User: The target is a bacterial TfoX N-terminal domain-containing protein.

Target sequence: MKPNLKNKYLEKIQGIVFDARPRLSSSSHQLEFKNCFGAVAGYLDNQIFITCGKFGLALRLPPKSLDKLFEQRGVKTLKYFKNGHIKKEYAVIPKYLLEDKIGFKKLIDKSILFAKK

Starting nanobody sequence: DVQLVESGGGLVQPGGSLRLSCAASGRISSDAVFGWFRQAPGKAREFVVAINSEGKTSDAVSLEGRFTISRDNAKNTVYLQINSLRPEDTAVYYCASANEDDFDDPFRASGWDYWGQGTLVTVSS

Co-folded model of the target and the binder:
């Protein structure tokens, strides 16, 4: 078997998505991961819902979900670089929330639903 | 508000190289993102490569690194270096720009705010 190209953000984002939604890559949905200015973004049916980079892991979410999330400790706005602009519609998810399997599955489901609109 | 003018297209032989230029003028934001798309006859406009205000790039994996974008902020000019040209690279090449503030998806043409008129690259068979 030939070795695959290695990309740490690609491996991380794919692992996170698979652990939360193992059947998302079924033939009824077009799941893709693409390089976006050094980060890796996940697309479902050509709509971005998740991104991973130096900033950590971020979800694209509707405003009401973002408002609630920003009340929780360690949730941050997304900047692709240290002095970059805040990317609206995104929240960077701290490690303890990523490790909350039930809670994170609910968040990623909201992200997927938001991307389909 | 922003005008983009491409140049440098022409007829080239397979295996050759070509450098396209895109001169930007008007109200150009310091955080502007620039990109190149191409459109072959009878096909949809296709993402090639993009560069943000910090020089980070995004490129189409299918193009195998043959396309390199760069920018010269002092001249408000963006370049596309195309190497190892193939007949399937024949297309009209378009320069595009967008403000970085709300820009998160370089791969879709609908997310880009300003477009040039295009420059034709023809690779002889």
């Amino acid at each position: 078997m030939k070795p695959n190209l290695k990309n740490k953000y690609l491996e991380k984002i794919q692992g996170i998505v698979f652990d939360a939604r193992p059947r998302l890559s079924s033939s009824s949905h077009q799941l893709e991961f693409k390089n976006c200015f050094g980060a890796v973004a996940g697309y479902l049916d050509n709509q971005i819902f998740i991104t991973c980079g130096k900033f950590g892991l971020a979800l694209r979410l509707p405003p009401k979900s973002l408002d609630k999330l920003f009340e929780q400790r360690g949730v941050k706005t997304l900047k692709y670089f240290k002095n970059g602009h805040i990317k609206k519609e995104y929240a960077v998810i701290p490690k303890y929330l990523l490790e909350d399997k039930i809670g994170f599955k609910k968040l990623i489901d909201k992200s997927i639903l938001f991307a389909k609109k | 508000d922003v005008q983009l003018v491409e140049s440098g297209g022409g007829l080239v032989q397979p295996g050759g190289s070509l450098r396209l230029s895109c001169a930007a003028s008007g109200r150009i934001s310091s955080d502007a993102v620039f990109g190149w798309f191409r459109q072959a006859p009878g096909k949809a406009r296709e993402f090639v490569v993009a560069i943000n205000s910090e020089g980070k790039t995004s490129d189409a994996v299918s193009l195998e690194g043959r396309f390199t974008i760069s920018r010269d902020n002092a001249k408000n000019t963006v370049y596309l270096q195309i190497n190892s040209l193939r007949p399937e690279d024949t297309a009209v090449y378009y320069c595009a720009s967008a403000n970085e503030d709300d820009f998160d998806d370089p791969f879709r043409a609908s997310g880009w705010d300003y477009w040039g008129q295009g420059t034709l690259v023809t690779v002889s068979s």

Reply: The structures here are modelled, and every effect on binding is a prediction drawn from them, not a measurement.

User: What happens with lysine in place of the binder's Ser58, in CDR2?

Reply: The variant ranks far lower than the starting design, which remains our reference, the best design so far. Ser58 hydrogen-bonds to the backbone of target Asn35 and rests against target Phe37. With lysine, no reliable binding arrangement emerges. A long, charged side chain probably fits poorly where a small hydroxyl meets the target's backbone.

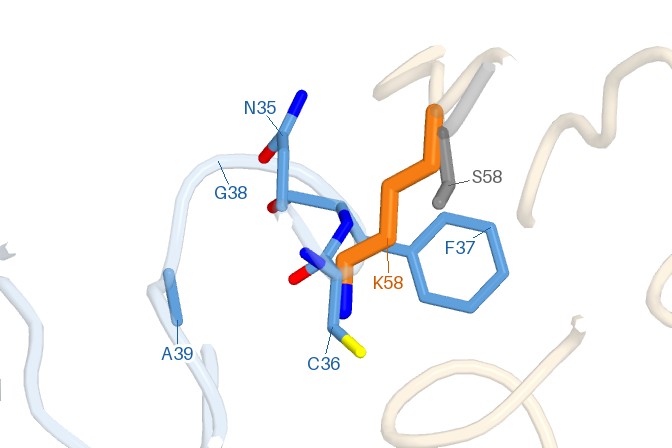
Lysine (orange) in place of Ser58 (gray), overlaid on the reference pose, with target residues Asn35 to Ala39 in blue. Dashes in these pictures mark polar contacts in a single prediction; the description keeps to bonds found in a majority of the models.

User: And valine in place of Thr57, next door?

Reply: That is predicted to be harmless but no help, so the reference stands. Thr57 makes a backbone-to-backbone hydrogen bond with target Phe37, whereas valine only grazes target Asn35 and Phe37. Binder Asp31 also lets go of target His85, suggesting that neither interaction is essential.

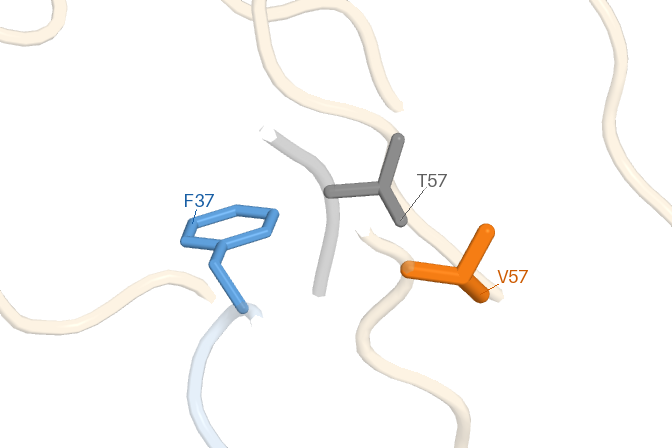
Valine in place of Thr57, beside target Phe37.

User: What about serine in place of Thr57, plus glutamate in place of Asp101 and alanine in place of Pro106 in CDR3?

Reply: Together they score far below the reference and are dropped. Thr57 bonds to the target's backbone, Asp101 hydrogen-bonds to target His85, and Pro106 lies against target Cys36 and Phe37. The variant cannot be placed with confidence. Alanine may cover that nonpolar patch too thinly, but no single edit can be blamed.

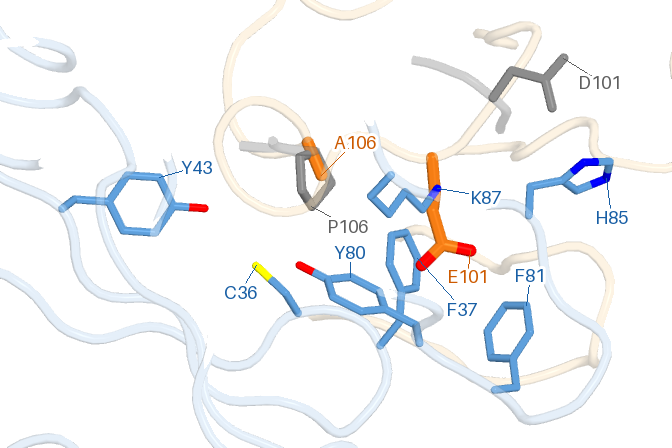
Glutamate in place of Asp101 and alanine in place of Pro106, overlaid on the reference pose near target Cys36, Phe37 and His85.

User: How does aspartate in place of Asn52 fare?

Reply: It ranks lower, so asparagine stays. This CDR2 residue touches target Phe37 and Phe81, and with aspartate the binding arrangement becomes uncertain. The two side chains are nearly the same shape, so the likely cost is a negative charge beside aromatic rings.

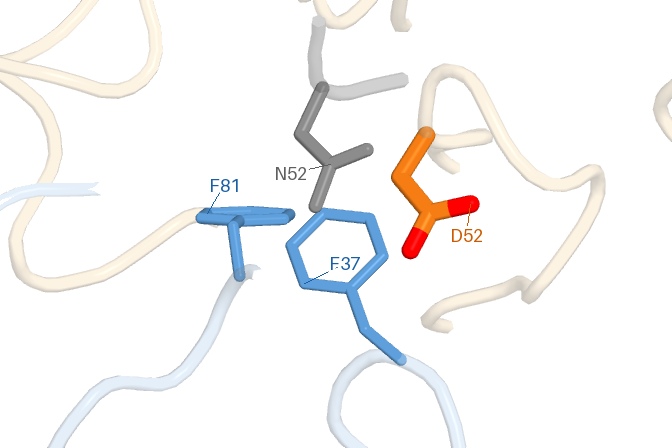
Aspartate in place of Asn52, with target Phe37 and Phe81.

User: Suppose we put valine in place of Ala50, glutamate in place of Asp59 and threonine in place of Asp104?

Reply: The combination is predicted to be very harmful and is not kept. In CDR2, Ala50 sits against target Phe37, while Asp59 has no lasting contact. In CDR3, Asp104 touches and hydrogen-bonds to target Tyr90, near the like charge of target Glu89. Valine might crowd Phe37, but with simultaneous edits and no dependable model of the complex, that is a guess.

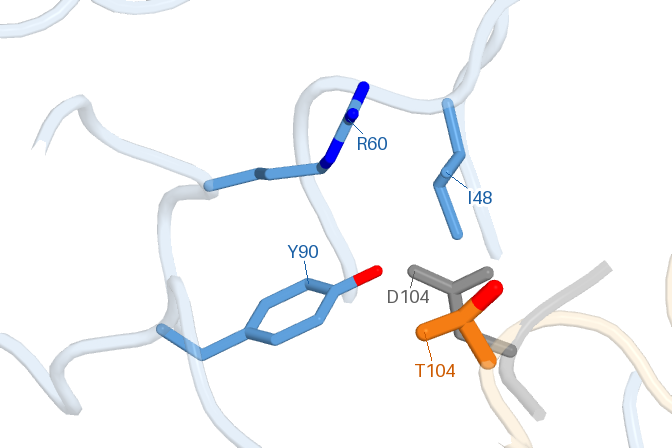
Threonine in place of Asp104, among target Ile48, Arg60 and Tyr90.

User: And tyrosine in place of Asp31, valine in place of Ser58 and leucine in place of Asp105?

Reply: This variant scores below the reference, which stays. Each original side chain makes a hydrogen bond: Asp31 in CDR1 to target His85, Ser58 to the backbone of target Asn35, and Asp105 in CDR3 to target Tyr43. Valine and leucine side chains cannot do so, which may matter, though the new contacts are too uncertain to read.

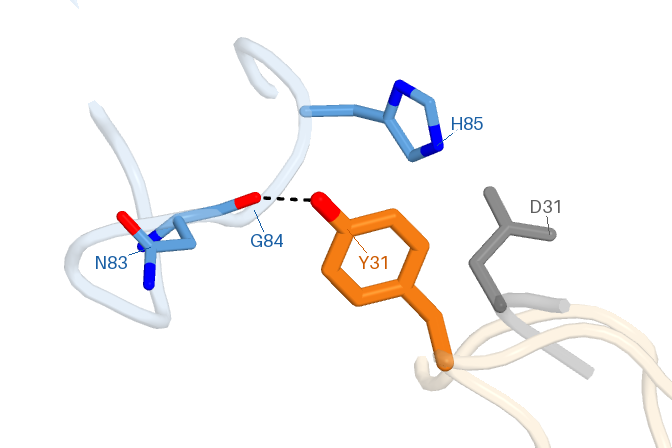
Tyrosine in place of Asp31, near target Asn83, Gly84 and His85.

User: What about asparagine in place of Glu100, glutamate in place of Asp101 and leucine in place of Pro106?

Reply: The variant ranks far higher and becomes the reference, with all three CDR3 edits. Before, Glu100 touches target Phe81 and its backbone bonds to target Lys87, while Asp101 bonds to target His85. Now the roles roughly swap: Asn100 leans on His85, and Glu101 takes over Phe81 and the Lys87 bond and also reaches target Phe37. Leu106 covers target Cys36 and Phe37, as proline does.

Binder Phe103 gains contact with target Cys36 and Ala39, and its backbone bond moves from target Lys87 to Tyr43. Removing the rigid proline may let the loop settle better, but the credit belongs to the set.

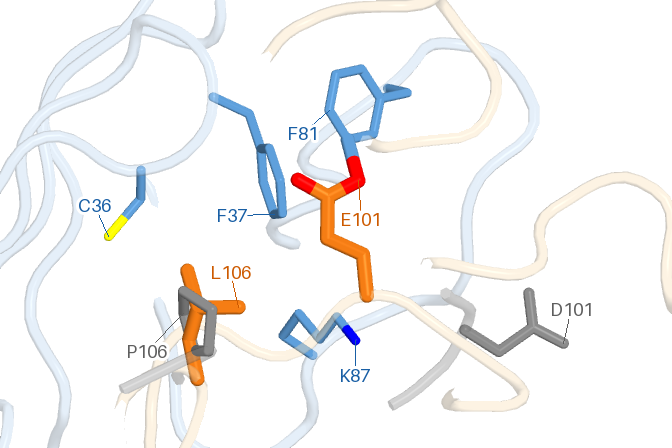
Glutamate in place of Asp101 and leucine in place of Pro106, with the earlier binder overlaid on the new pose near target Cys36, Phe37, Phe81 and Lys87.

User: How about asparagine in place of Asp31, with alanine in place of both Asn52 and Ser58?

Reply: These score far below the new reference and are discarded. Both alanines still touch target Phe37, but position 31 loses its hydrogen bond to target His85, and position 58 its bond to target Asn35. In CDR3, Asn100 leaves target His85 and Glu101 loses its bond to target Lys87. New bonds from binder Asp59 to target Asn35 apparently do not compensate.

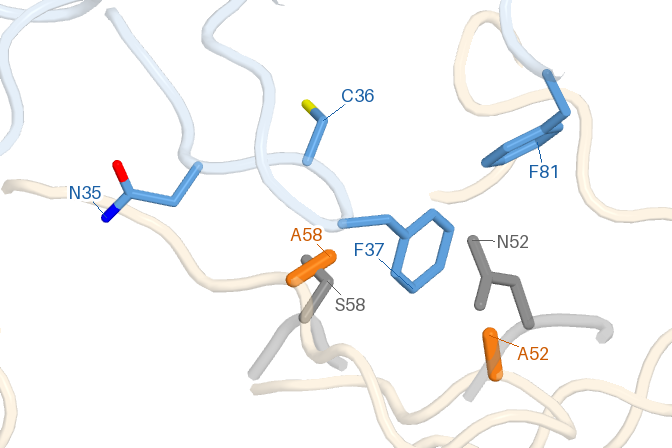
Alanine in place of both Ser58 and Asn52, with target Asn35, Cys36, Phe37 and Phe81.

User: What does alanine in place of Asn52 do alone?

Reply: It is predicted to be very harmful, so Asn52 stays. Asparagine touches target Phe37, and alanine touches both that ring and target Phe81, while binder Asp104 loses its hydrogen bond to target Tyr90. These contacts hardly explain so large a drop, but this edit could account for much of the previous result.

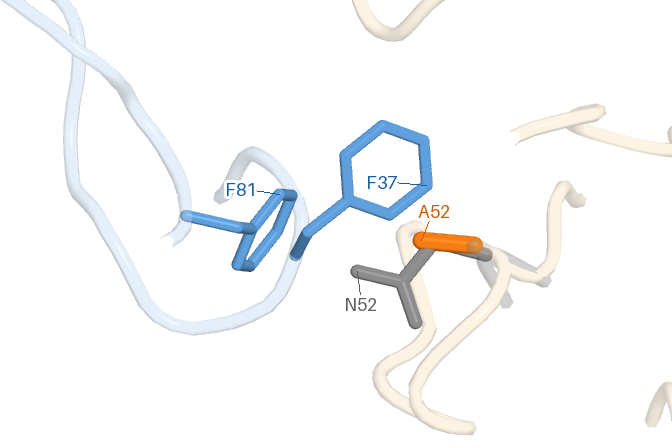
Alanine in place of Asn52, beside target Phe37 and Phe81.

User: And glycine in place of Asp104?

Reply: Glycine is predicted to be helpful and joins the reference. Asp104 contacts target Ile48 and bonds to target Tyr90, but holds a negative charge near target Glu89. Glycine merely brushes this surface. Nearby, binder Asn100 gains a bond to target Lys87, Asp102 bonds to Tyr90, and Phe103 reaches target Phe55, although Glu101 leaves target Phe37 and Phe81.

Relief of charge repulsion and a freer backbone are both plausible causes. Threonine also removes the charge, but the other edits in its variant obscure the comparison.

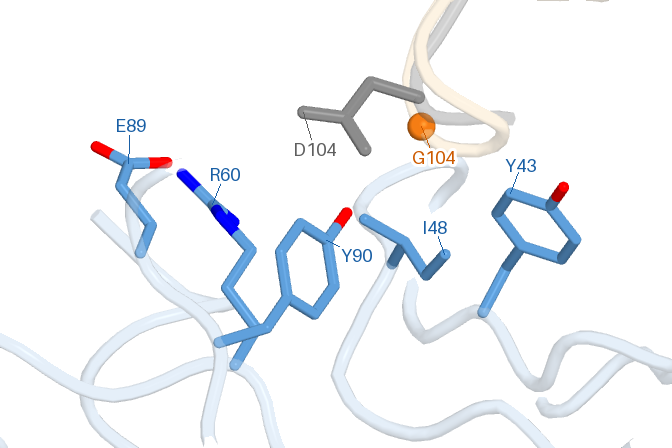
Glycine in place of Asp104, with target Tyr43, Ile48, Glu89 and Tyr90.

User: What about leucine in place of Asp102, in the same loop?

Reply: It ranks far lower and is not carried forward. Asp102 lies against target Tyr90 and hydrogen-bonds to it, whereas leucine finds no stable partner. Binder Asn100 loses its bond to target Lys87, and Phe103 loses its contact with target Phe37 and its bond to target Tyr43. The aspartate seems to help hold the loop in position.

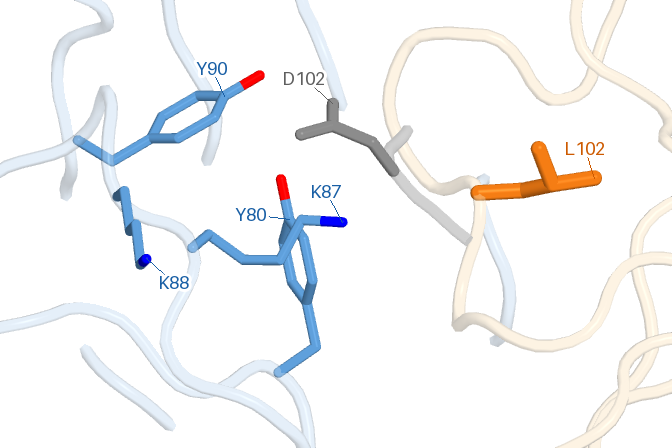
Leucine in place of Asp102, near target Tyr80, Lys87, Lys88 and Tyr90.

User: How does arginine in place of Ser53 do?

Reply: It ranks about level with the reference, which is retained. This CDR2 serine scarcely reaches target Phe81. Arginine lies against the ring, and binder Phe103 adds contact with target Ala41, but the extra contact brings no predicted advantage.

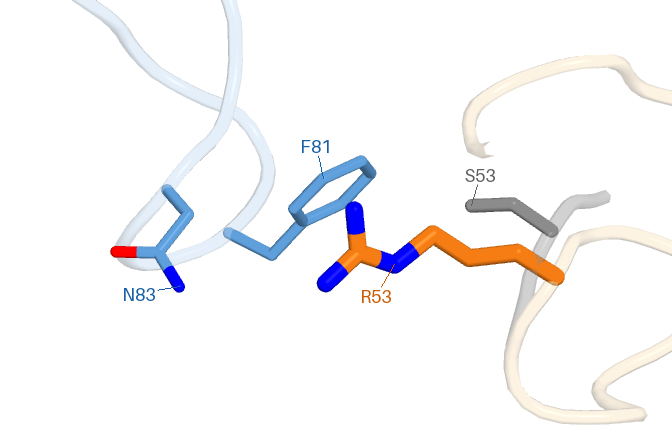
Arginine in place of Ser53, with target Phe81 and Asn83.

User: And leucine in place of Asn100?

Reply: Leucine scores below the reference and is set aside. The asparagine side chain hydrogen-bonds to target Lys87, which leucine can do only through its backbone. Binder Arg108 gains a bond to target Gln47, but leucine itself seems to give up a polar interaction without finding nonpolar contact in return.

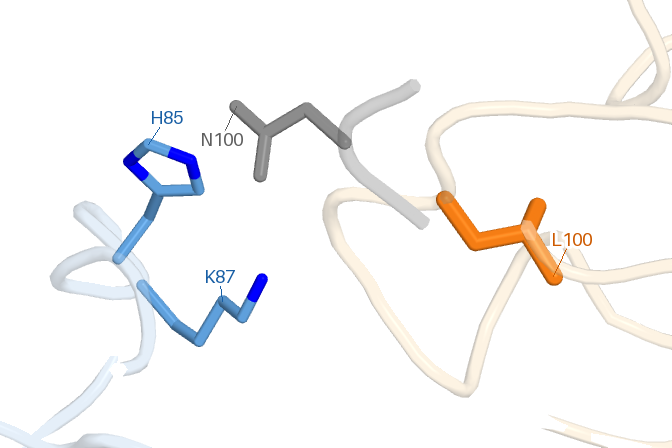
Leucine in place of Asn100, beside target His85 and Lys87.

User: What about tyrosine in place of Ser58, with glutamine in place of both Leu106 and Arg108?

Reply: That set is predicted to be very harmful, leaving the reference unchanged. Ser58 and CDR3's Arg108 bond to the target backbone at Asn35 and Asn46 respectively, and Leu106 covers target Cys36 and Phe37. The variant has no trustworthy placement. Bulk at 58 or polarity at 106 could be responsible, but their effects are not separated.

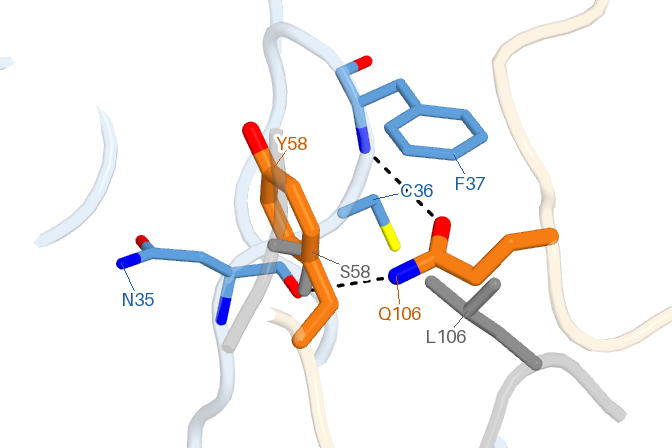
Tyrosine in place of Ser58 and glutamine in place of Leu106, with target Asn35, Cys36 and Phe37.

User: And isoleucine in place of Asn100?

Reply: This one scores above the reference and replaces it. Asparagine's bond to target Lys87 gives way to isoleucine resting against target His85, and binder Glu101 regains target Phe37. The gain comes even though Asp102 loses its bond to target Tyr90 and Phe103 leaves Phe37. Since leucine ranks lower here, hydrophobicity alone is not the explanation. Isoleucine's branch near the backbone may suit the His85 surface better.

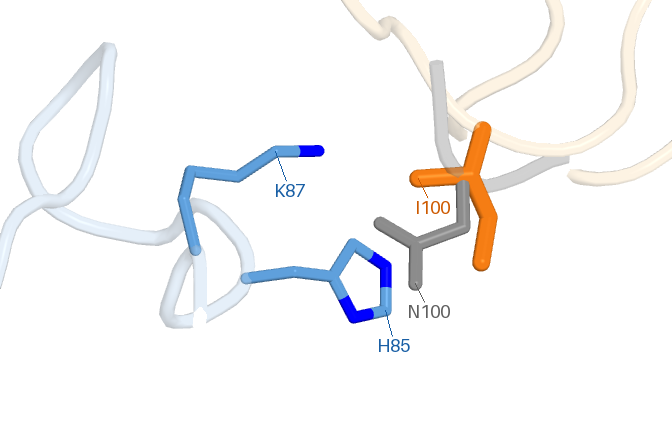
Isoleucine in place of Asn100, beside target His85 and Lys87.

User: What does tyrosine in place of Phe107 do?

Reply: It is predicted to be harmless, with no gain, so phenylalanine stays. This CDR3 ring contacts target Lys34, Cys36 and Tyr43. Tyrosine keeps Lys34 and exchanges the others for a hydrogen bond to the backbone of target Asn35, while binder Lys56 comes near the like charge of target Lys54. The changes appear to cancel.

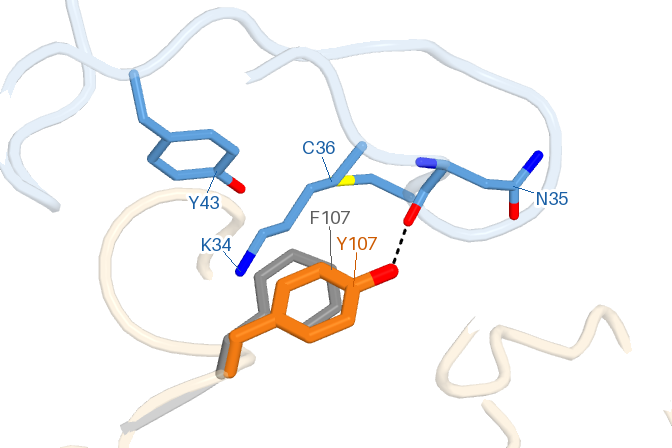
Tyrosine in place of Phe107, among target Lys34, Asn35, Cys36 and Tyr43.

User: How about leucine in place of Asp31, valine in place of Thr57 and tyrosine in place of Phe107?

Reply: The variant ranks far lower and is not adopted. Asp31's bond to target His85 disappears, and leucine makes no consistent contact. Thr57 only skims the target, whereas valine bonds through its backbone to target Asn35. Tyr107 makes the same exchange as before, and binder Glu101 shifts from target Tyr80 to Phe81.

The valine and tyrosine edits are each neutral alone, which casts suspicion on Leu31. However, valine's result comes from an earlier reference, where losing the His85 bond is tolerated, so the edits may instead interact badly.

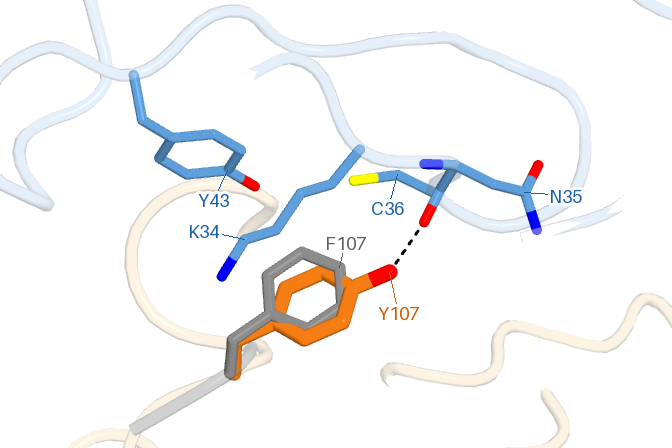
Tyrosine in place of Phe107 in the combined variant, with target Lys34, Asn35, Cys36 and Tyr43.

User: Which design is best overall?

Reply: It is the one with isoleucine in place of Glu100, glutamate in place of Asp101, glycine in place of Asp104 and leucine in place of Pro106. It ranks far higher than the start, and its interface is predicted with confidence.

Final sequence: DVQLVESGGGLVQPGGSLRLSCAASGRISSDAVFGWFRQAPGKAREFVVAINSEGKTSDAVSLEGRFTISRDNAKNTVYLQINSLRPEDTAVYYCASANIEDFGDLFRASGWDYWGQGTLVTVSS

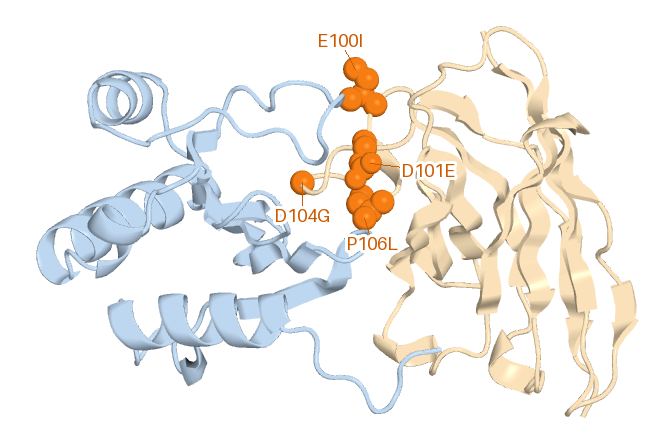
The whole final complex, with the target pale blue, the binder pale orange and the side chains that differ from the start as orange spheres.

User: So what does this target want from a binder?

Reply: The predictions favor surrounding target Phe37 and its neighbor Cys36. CDR2 meets Phe37 with Ala50, Asn52, Lys56 and Ser58. Asparagine at 52 is preferred over aspartate or alanine, and position 58 appears to suit a small hydroxyl that can reach the target's backbone.

In CDR3, they favor nonpolar side chains over target Cys36: Phe103, Leu106 and an aromatic ring at 107. Phe103, never itself edited, also contacts target Ala39, Phe55 and Tyr80, and its backbone bonds to target Tyr43 and Tyr80. Around these sit Ile100 against target His85, Glu101 against target Phe37 and Tyr80, and an uncharged, flexible Gly104. Binder Asp31 and Arg108 add hydrogen bonds to target His85 and Asn46 respectively.

The predictions argue against lysine at 58, leucine at 100 or 102, and probably a negative charge near target Glu89. They favor matching shape and polarity at each position over simply adding contacts or hydrophobic bulk.